Q: What is the target, and where does the binder sit?

A: The target is the FAD assembly factor SdhE from Alphaproteobacteria. The binder, a nanobody, is modelled against a surface of helices and loops. Every structure and binding outcome here is computed, not measured.

Q: Here is the target sequence: MSSLKETPEARRKRLLWRASHRGMREMDLLLGGFARTHLDRLTGSELDELEAIIGLPDRELMGWILGDHPVPQLQATATLKALLSFRP

And here is the starting nanobody: QVQLVESGGGSVQAGGSLRLSCVASGDTSNIAVIGWFRQAPGKEREGVAALVINLRFTYYADSVKGRFTVSLDNAKNTVYLQMNSLKPEDTALYYCAARLYSTVVSSNPQEDFYWGQGTQVTVSA

In silico complex, binder last:
């Protein structure tokens, strides 16, 4: 085993796949589109932020898009704000 | 900046129908989300129905599914809420609200919305 941790390239491929294959067309468009547009430029903590967003249920993300409830302060990262402002 | 003007509220008996209109003006090409919230006396404001424009996604609260329909007339910059089979618990002040793509998202997303003045819907038993 060459590493216990995946390479940055493998991580980006995994995140792109997960962002694009949510099982909901609207989220595939938004989150998949965002990942395709920005992933190459994200490093370090930005990738951590994106991975956390990808791990959220679609219903939670849609609730923030719709303004149904506030984004908790710990989740109101620059990456999330960029996603919510992204024009697919 | 976007301005939203609601109309079409009124009084009806239970089982009746009303159609609300919301005319948007200003920077309407940048609207990301537009829809309807309502607030009954003594209750918190709640989302009713909304369109997420570029995702072509329509949201409805569970309490109104099957009875309410939101739609958009792009040519008139107007969002409609068709309310059928109205119940007394639908009585509320109905607000049109919109969020722009260019709006900075705060920790309370409703602060990022532009709001109309509201239109009253009253449903009597």
């Amino acid at each position: 085993m060459s590493s216990l941790k995946e390479t940055p390239e493998a991580r980006r491929k995994r995140l792109l796949w997960r962002a694009s294959h949510r099982g909901m067309r609207e989220m595939d468009l938004l989150l998949g589109g965002f990942a395709r547009t920005h992933l190459d430029r994200l490093t370090g903590s930005e990738l951590d932020e994106l991975e956390a967003i990808i791990g959220l249920p679609d219903r939670e993300l849609m609730g923030w898009i719709l303004g149904d409830h506030p984004v908790p302060q710990l989740q109101a990262t620059a990456t999330l704000k960029a996603l919510l402002s992204f024009r697919p | 900046q976007v301005q939203l003007v609601e109309s079409g509220g009124g009084s009806v008996q239970a089982g009746g129908s009303l159609r609300l209109s919301c005319v948007a003006s200003g920077d309407t090409s940048n609207i990301a989300v537009i829809g309807w919230f309502r607030q009954a006396p003594g209750k918190e404001r709640e989302g009713v129905a909304a369109l997420v424009i570029n995702l072509r996604f329509t949201y409805y609260a569970d309490s109104v599914k099957g009875r309410f329909t939101v739609s958009l007339d792009n040519a008139k910059n107007t969002v409609y809420l068709q309310m059928n089979s109205l119940k007394p618990e639908d009585t509320a002040l109905y607000y049109c609200a919109a969020r722009l793509y260019s709006t900075v998202v705060s920790s309370n997303p409703q602060e990022d919305f532009y709001w109309g003045q509201g239109t009253q819907v009253t449903v009597s038993a």

How are the trials compared?

A: Each mutation is made in the parent, the best design so far, and judged against it. Numbering is sequential along each chain and follows no antibody scheme.

Q: Say we engineer p.Phe113Ile into the binder. Gain, loss, or no real change in binding?

A: A predicted loss. In CDR3, Phe113 rests against the target's Leu66 and Gly67, whereas the isoleucine variant has no reliable pose. A flat ring may fit there better than a branched chain.

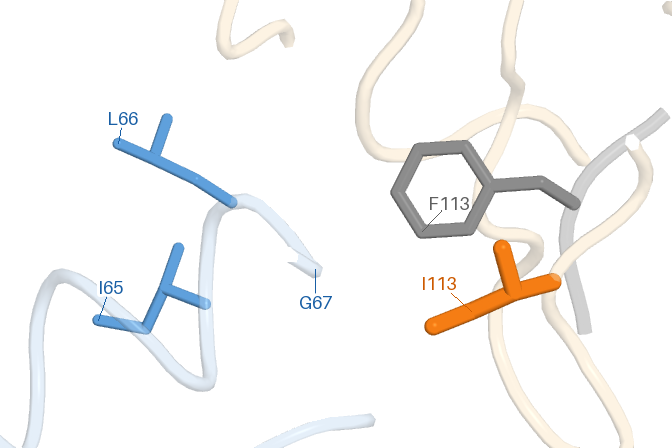
Close-up of p.Phe113Ile, with the old side chain gray, the new one orange, and target residues Ile65, Leu66 and Gly67 blue. The close-ups each come from a single predicted structure, whose polar contacts are dashed; the text counts only contacts that most of the models share.

Q: Could p.Leu55Val boost affinity for the target?

A: No, predicted binding falls sharply. Leu55 in CDR2 touches the target's Glu26 and Leu30, and its backbone hydrogen-bonds to Arg25. The variant cannot be placed confidently; perhaps valine's branching so near the backbone strains the loop.

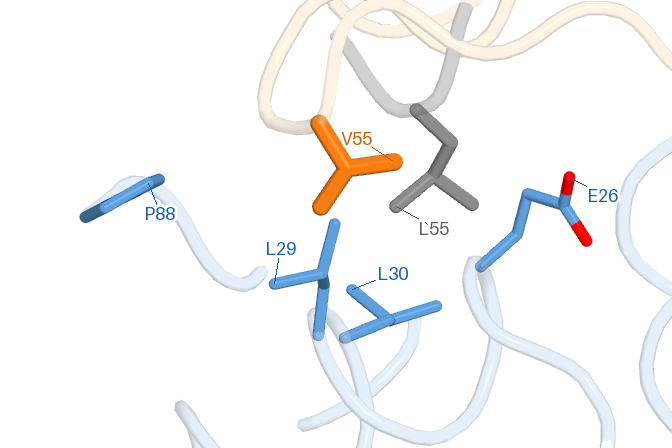
The p.Leu55Val mutation, with target residues Glu26, Leu29, Leu30 and Pro88.

Q: Is p.Leu55Gly likely to strengthen binding?

A: Yes, a gain is predicted, and this becomes the parent. Gly55 makes no steady contact, but the binder's Ile53 now meets the target's Glu26, Leu29 and Leu30. Binder residues Val52, Asn54 and Phe57 lose contact with target Ile65, Pro88 and Met62, respectively. Glycine's flexibility may let the loop settle in a way that leucine and valine resist.

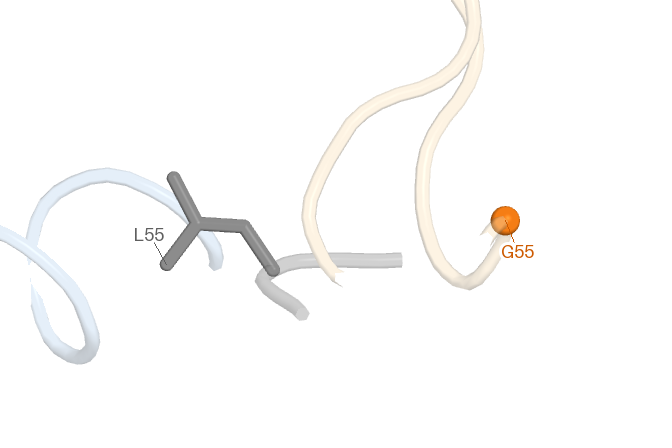
The p.Leu55Gly mutation, with the old binder laid onto the new pose and no target residue near enough to draw.

Q: Say we introduce p.Tyr101Leu. Gain, loss, or no real change?

A: A large predicted loss. Tyr101 in CDR3 lies against the target's Phe86, Arg87 and Pro88, and no dependable pose emerges with leucine. That stretch probably needs a broad aromatic face.

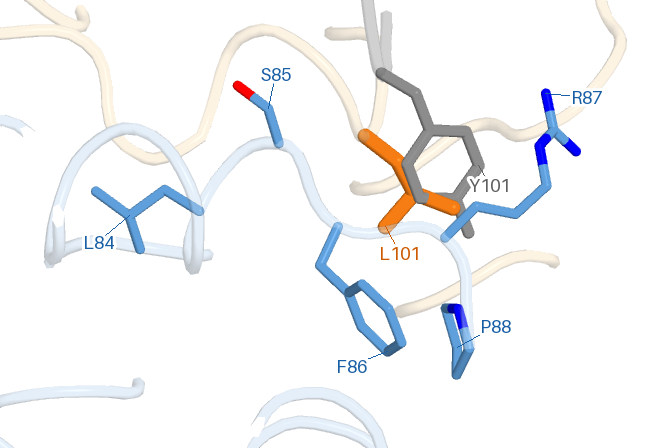
The p.Tyr101Leu variant laid onto the earlier pose, with target residues Leu84 through Pro88.

Q: Could p.Ser106Gly boost binding?

A: No, predicted binding stays about level, so the parent stands. Ser106 in CDR3 only grazes the target's Val71, and glycine has no lasting contact. There seems to be little to lose.

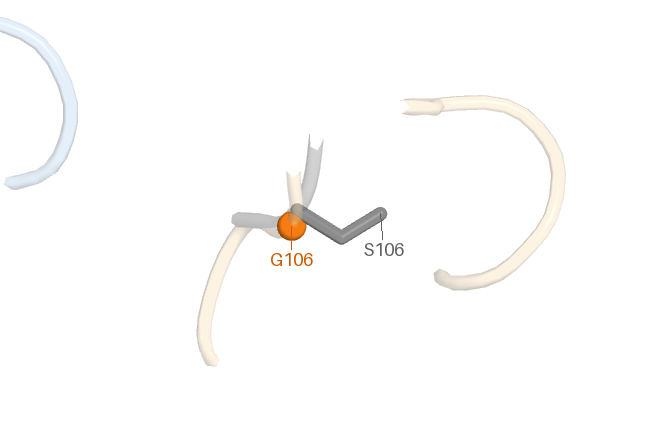
The p.Ser106Gly mutation, with no target residue close enough to show.

Q: Is p.Tyr59Val likely to strengthen binding?

A: No, it is expected to weaken it. Tyr59 in CDR2 contacts the target's Met24, Glu26, Met62 and Leu66, and hydrogen-bonds to Glu26. Valine leaves the pose uncertain, plausibly because it lacks both the reach and the polar group.

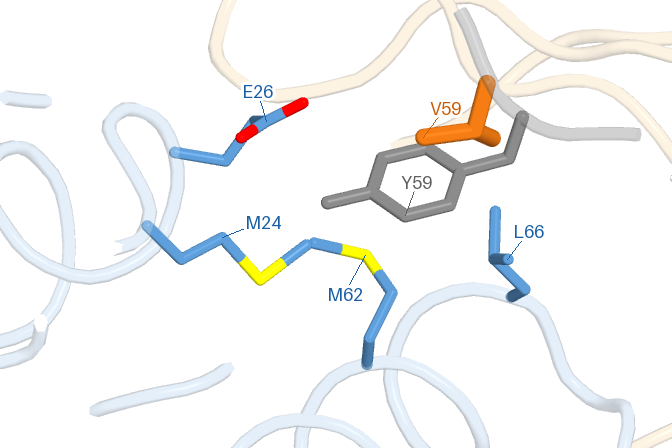
The p.Tyr59Val mutation, with target residues Met24, Glu26, Met62 and Leu66.

Q: Suppose we make p.Ser29Ile. Gain, loss, or neither?

A: No real change is predicted, and serine stays. Either residue at this CDR1 position hydrogen-bonds to the target's Arg87 through its backbone, which may be why the side chain matters little.

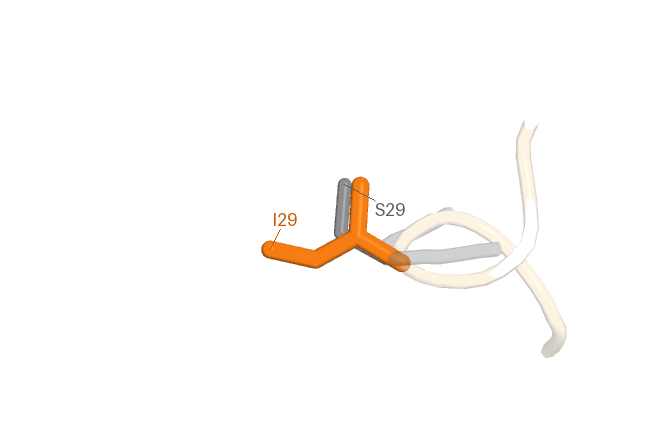
The p.Ser29Ile mutation, with no target residue within drawing range.

Q: Could p.Arg56Phe raise affinity?

A: No, modelled binding drops steeply. Arg56 in CDR2 sits near the target's Arg25, so removing its positive charge might seem helpful. Yet phenylalanine yields no trustworthy pose, and the contacts do not explain why.

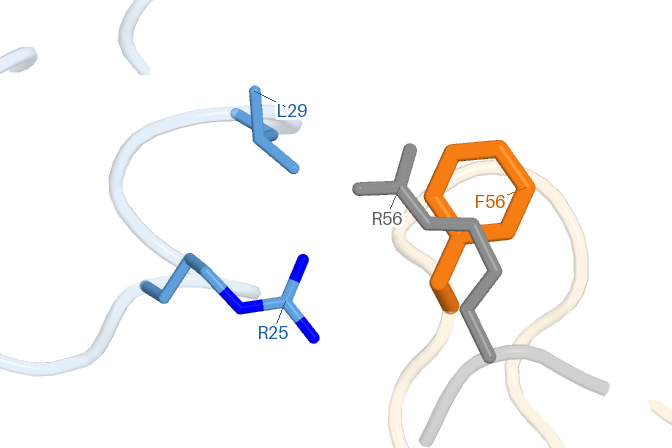
The p.Arg56Phe mutation, with target residues Arg25 and Leu29.

Q: Is p.Ala50Gly likely to tighten binding?

A: No, the prediction is weaker binding. Ala50 in CDR2 brushes the target's Leu66. Glycine holds no steady contact, although the binder's Phe113 picks up Leu66. The lost methyl group may help support the binder's local shape.

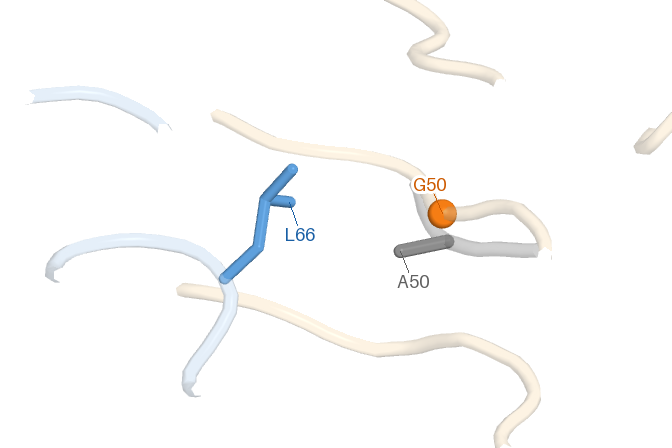
The p.Ala50Gly mutation, with target residue Leu66.

Q: Say we engineer in p.Tyr59His. Gain, loss, or no real change?

A: A predicted gain, and it is carried forward. His59 keeps the hydrogen bond to the target's Glu26 and the packing against Glu26, Met62 and Leu66, while giving up Met24. A smaller polar ring may fit this partly charged, partly greasy patch more comfortably.

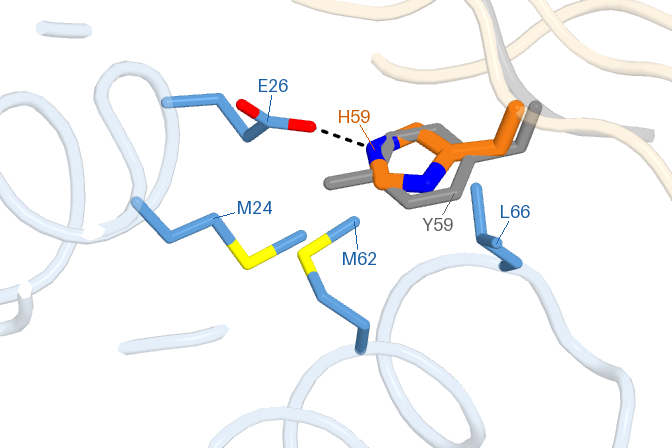
The p.Tyr59His mutation, with target residues Met24, Glu26, Met62 and Leu66.

Q: Could p.Phe113Tyr boost binding?

A: No, predicted binding is much weaker. Phe113 lies against the target's Gly67 in this parent, and tyrosine gives no convincing pose. Its hydroxyl may be crowded or costly to bury. Together with the isoleucine trial, this suggests a preference for a plain aromatic ring.

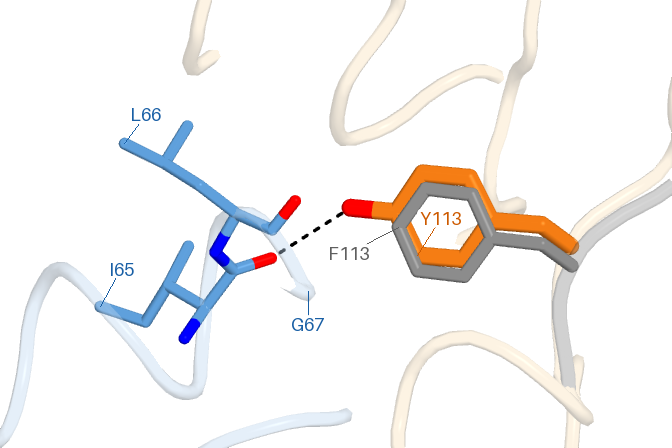
The p.Phe113Tyr mutation, with target residues Ile65, Leu66 and Gly67.

Q: Is p.Ser107Gly likely to strengthen binding?

A: Yes, the predicted gain is large, making this the new parent. The CDR3 position keeps its backbone-to-backbone hydrogen bond with the target's Val71. The binder's Thr103 adds a backbone hydrogen bond to target Ser85, and its Pro109 shifts from target Trp64 and Val71 to Gly67 and His69. Binder Ser29 loses its bond to target Arg87. Glycine may free CDR3 to seat itself better.

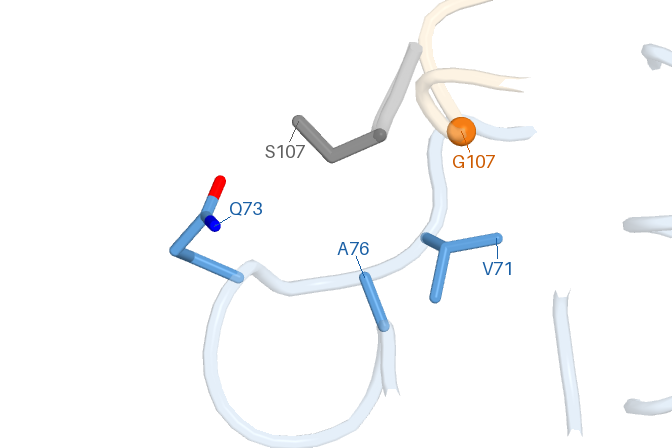
The p.Ser107Gly mutation, with target residues Val71, Gln73 and Ala76.

Q: Say we now make p.His59Tyr. Gain, loss, or no real change?

A: A predicted loss. Of histidine's target partners, Glu26, Met62 and Leu66, tyrosine retains only Leu66, and the hydrogen bond disappears. Histidine is thus favored with either serine or glycine at binder position 107.

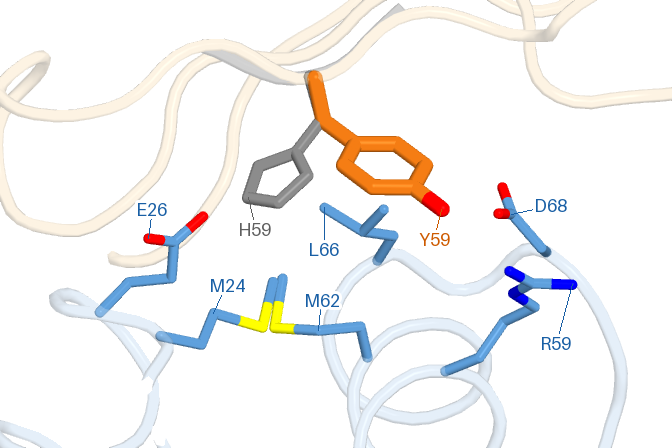
The p.His59Tyr mutation, with target residues Met24, Glu26, Arg59, Met62, Leu66 and Asp68.

Q: Could p.His59Leu improve affinity?

A: No, it is expected to reduce it greatly. Leucine still touches the target's Met62 and Leu66 but loses both the packing and the hydrogen bond with Glu26. Binder Arg56 also no longer sits near target Arg25. Hydrophobic contact alone appears insufficient here.

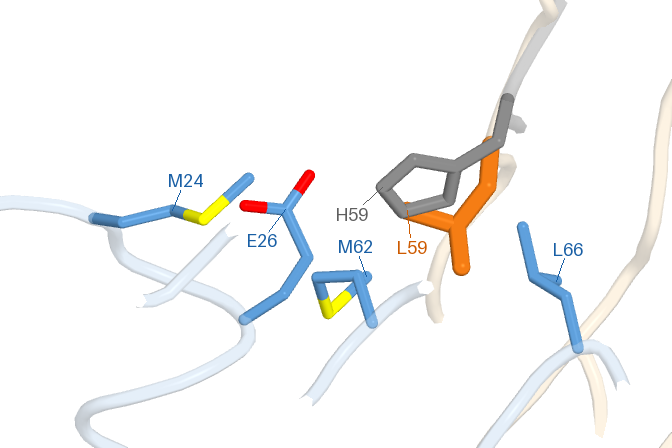
The p.His59Leu mutation, with target residues Met24, Glu26, Met62 and Leu66.

Q: Is p.Ser106Tyr likely to strengthen binding?

A: No, computed binding is far weaker. Ser106 now skims the target's Ala76 and Lys81, whereas Tyr106 makes a backbone hydrogen bond to Lys81. Binder Arg99 gains packing with target Leu84, and binder Tyr101 trades target Pro88 for Ser85. The backbone bond to Ser85 passes from binder Thr103 to Ser102, and binder Val105 loses target Lys81. Since glycine is tolerated in an earlier parent, tyrosine's bulk may be pushing CDR3 into a poorer arrangement despite the new contacts.

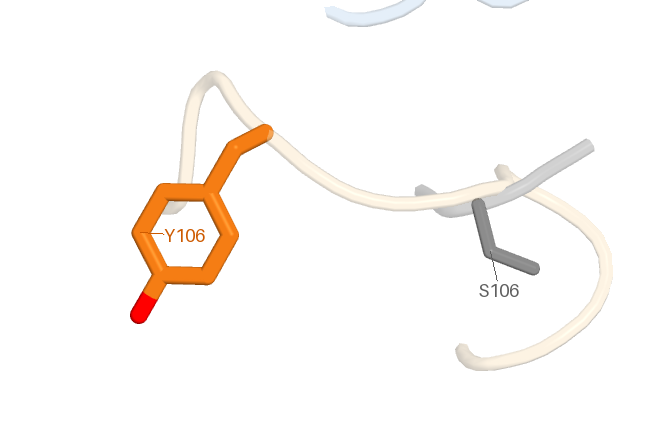
The p.Ser106Tyr mutation, with the old binder laid onto the new pose and no target residue near enough to draw.

Q: Suppose we introduce p.Arg99Ser. Gain, loss, or neither?

A: A large predicted loss. Arg99 in CDR3 hydrogen-bonds to the target backbone at Ile65 and Leu84, and the serine variant has no reliable placement. Serine is probably too short to bridge them.

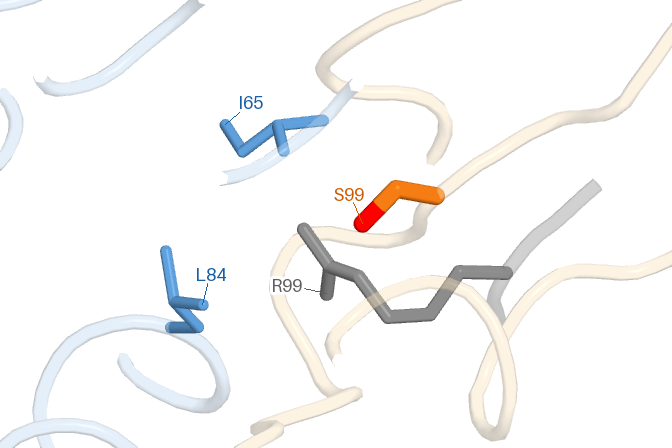
The p.Arg99Ser mutation, with target residues Ile65 and Leu84.

Q: Which design comes out best overall?

A: The one carrying p.Leu55Gly + p.Tyr59His + p.Ser107Gly. It is predicted to bind far better than the start, with a confidently modelled interface. Its sequence is: QVQLVESGGGSVQAGGSLRLSCVASGDTSNIAVIGWFRQAPGKEREGVAALVINGRFTHYADSVKGRFTVSLDNAKNTVYLQMNSLKPEDTALYYCAARLYSTVVSGNPQEDFYWGQGTQVTVSA

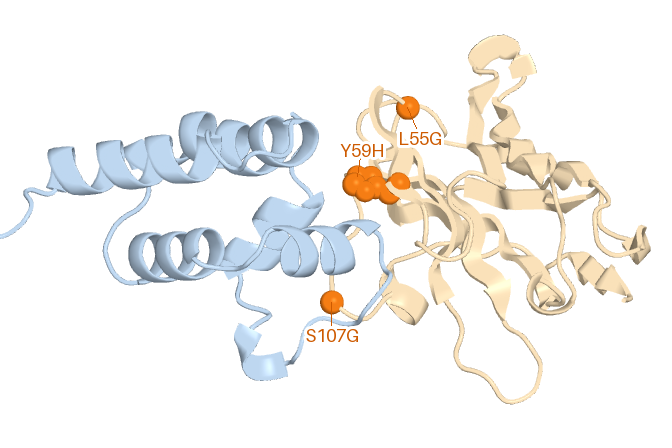
The whole final complex, with the target pale blue, the binder pale orange, and side chains that differ from the start as orange spheres.

Q: What does this target want from a binder?

A: In CDR3, the predictions favor a long hydrogen-bond donor, Arg99, reaching the target backbone at Ile65 and Leu84. They also favor aromatic rings: Tyr101 against target Phe86 through Pro88, and Phe113 against target Leu66 and Gly67.

In CDR2, they favor a compact polar ring, His59, that bonds to target Glu26 while touching Met62 and Leu66, with hydrophobic Ile53 lying against target Leu29 and Leu30. Glycine is preferred at binder positions 55 and 107, apparently because it lets neighboring residues fit better, but it brings no benefit at 106 and a loss at 50.

The predictions argue against giving the binder valine at 55, valine or leucine at 59, a short side chain at 99, leucine at 101, a bulky ring at 106, or isoleucine or tyrosine at 113. They also favor keeping Arg56 over phenylalanine, despite the like charge nearby.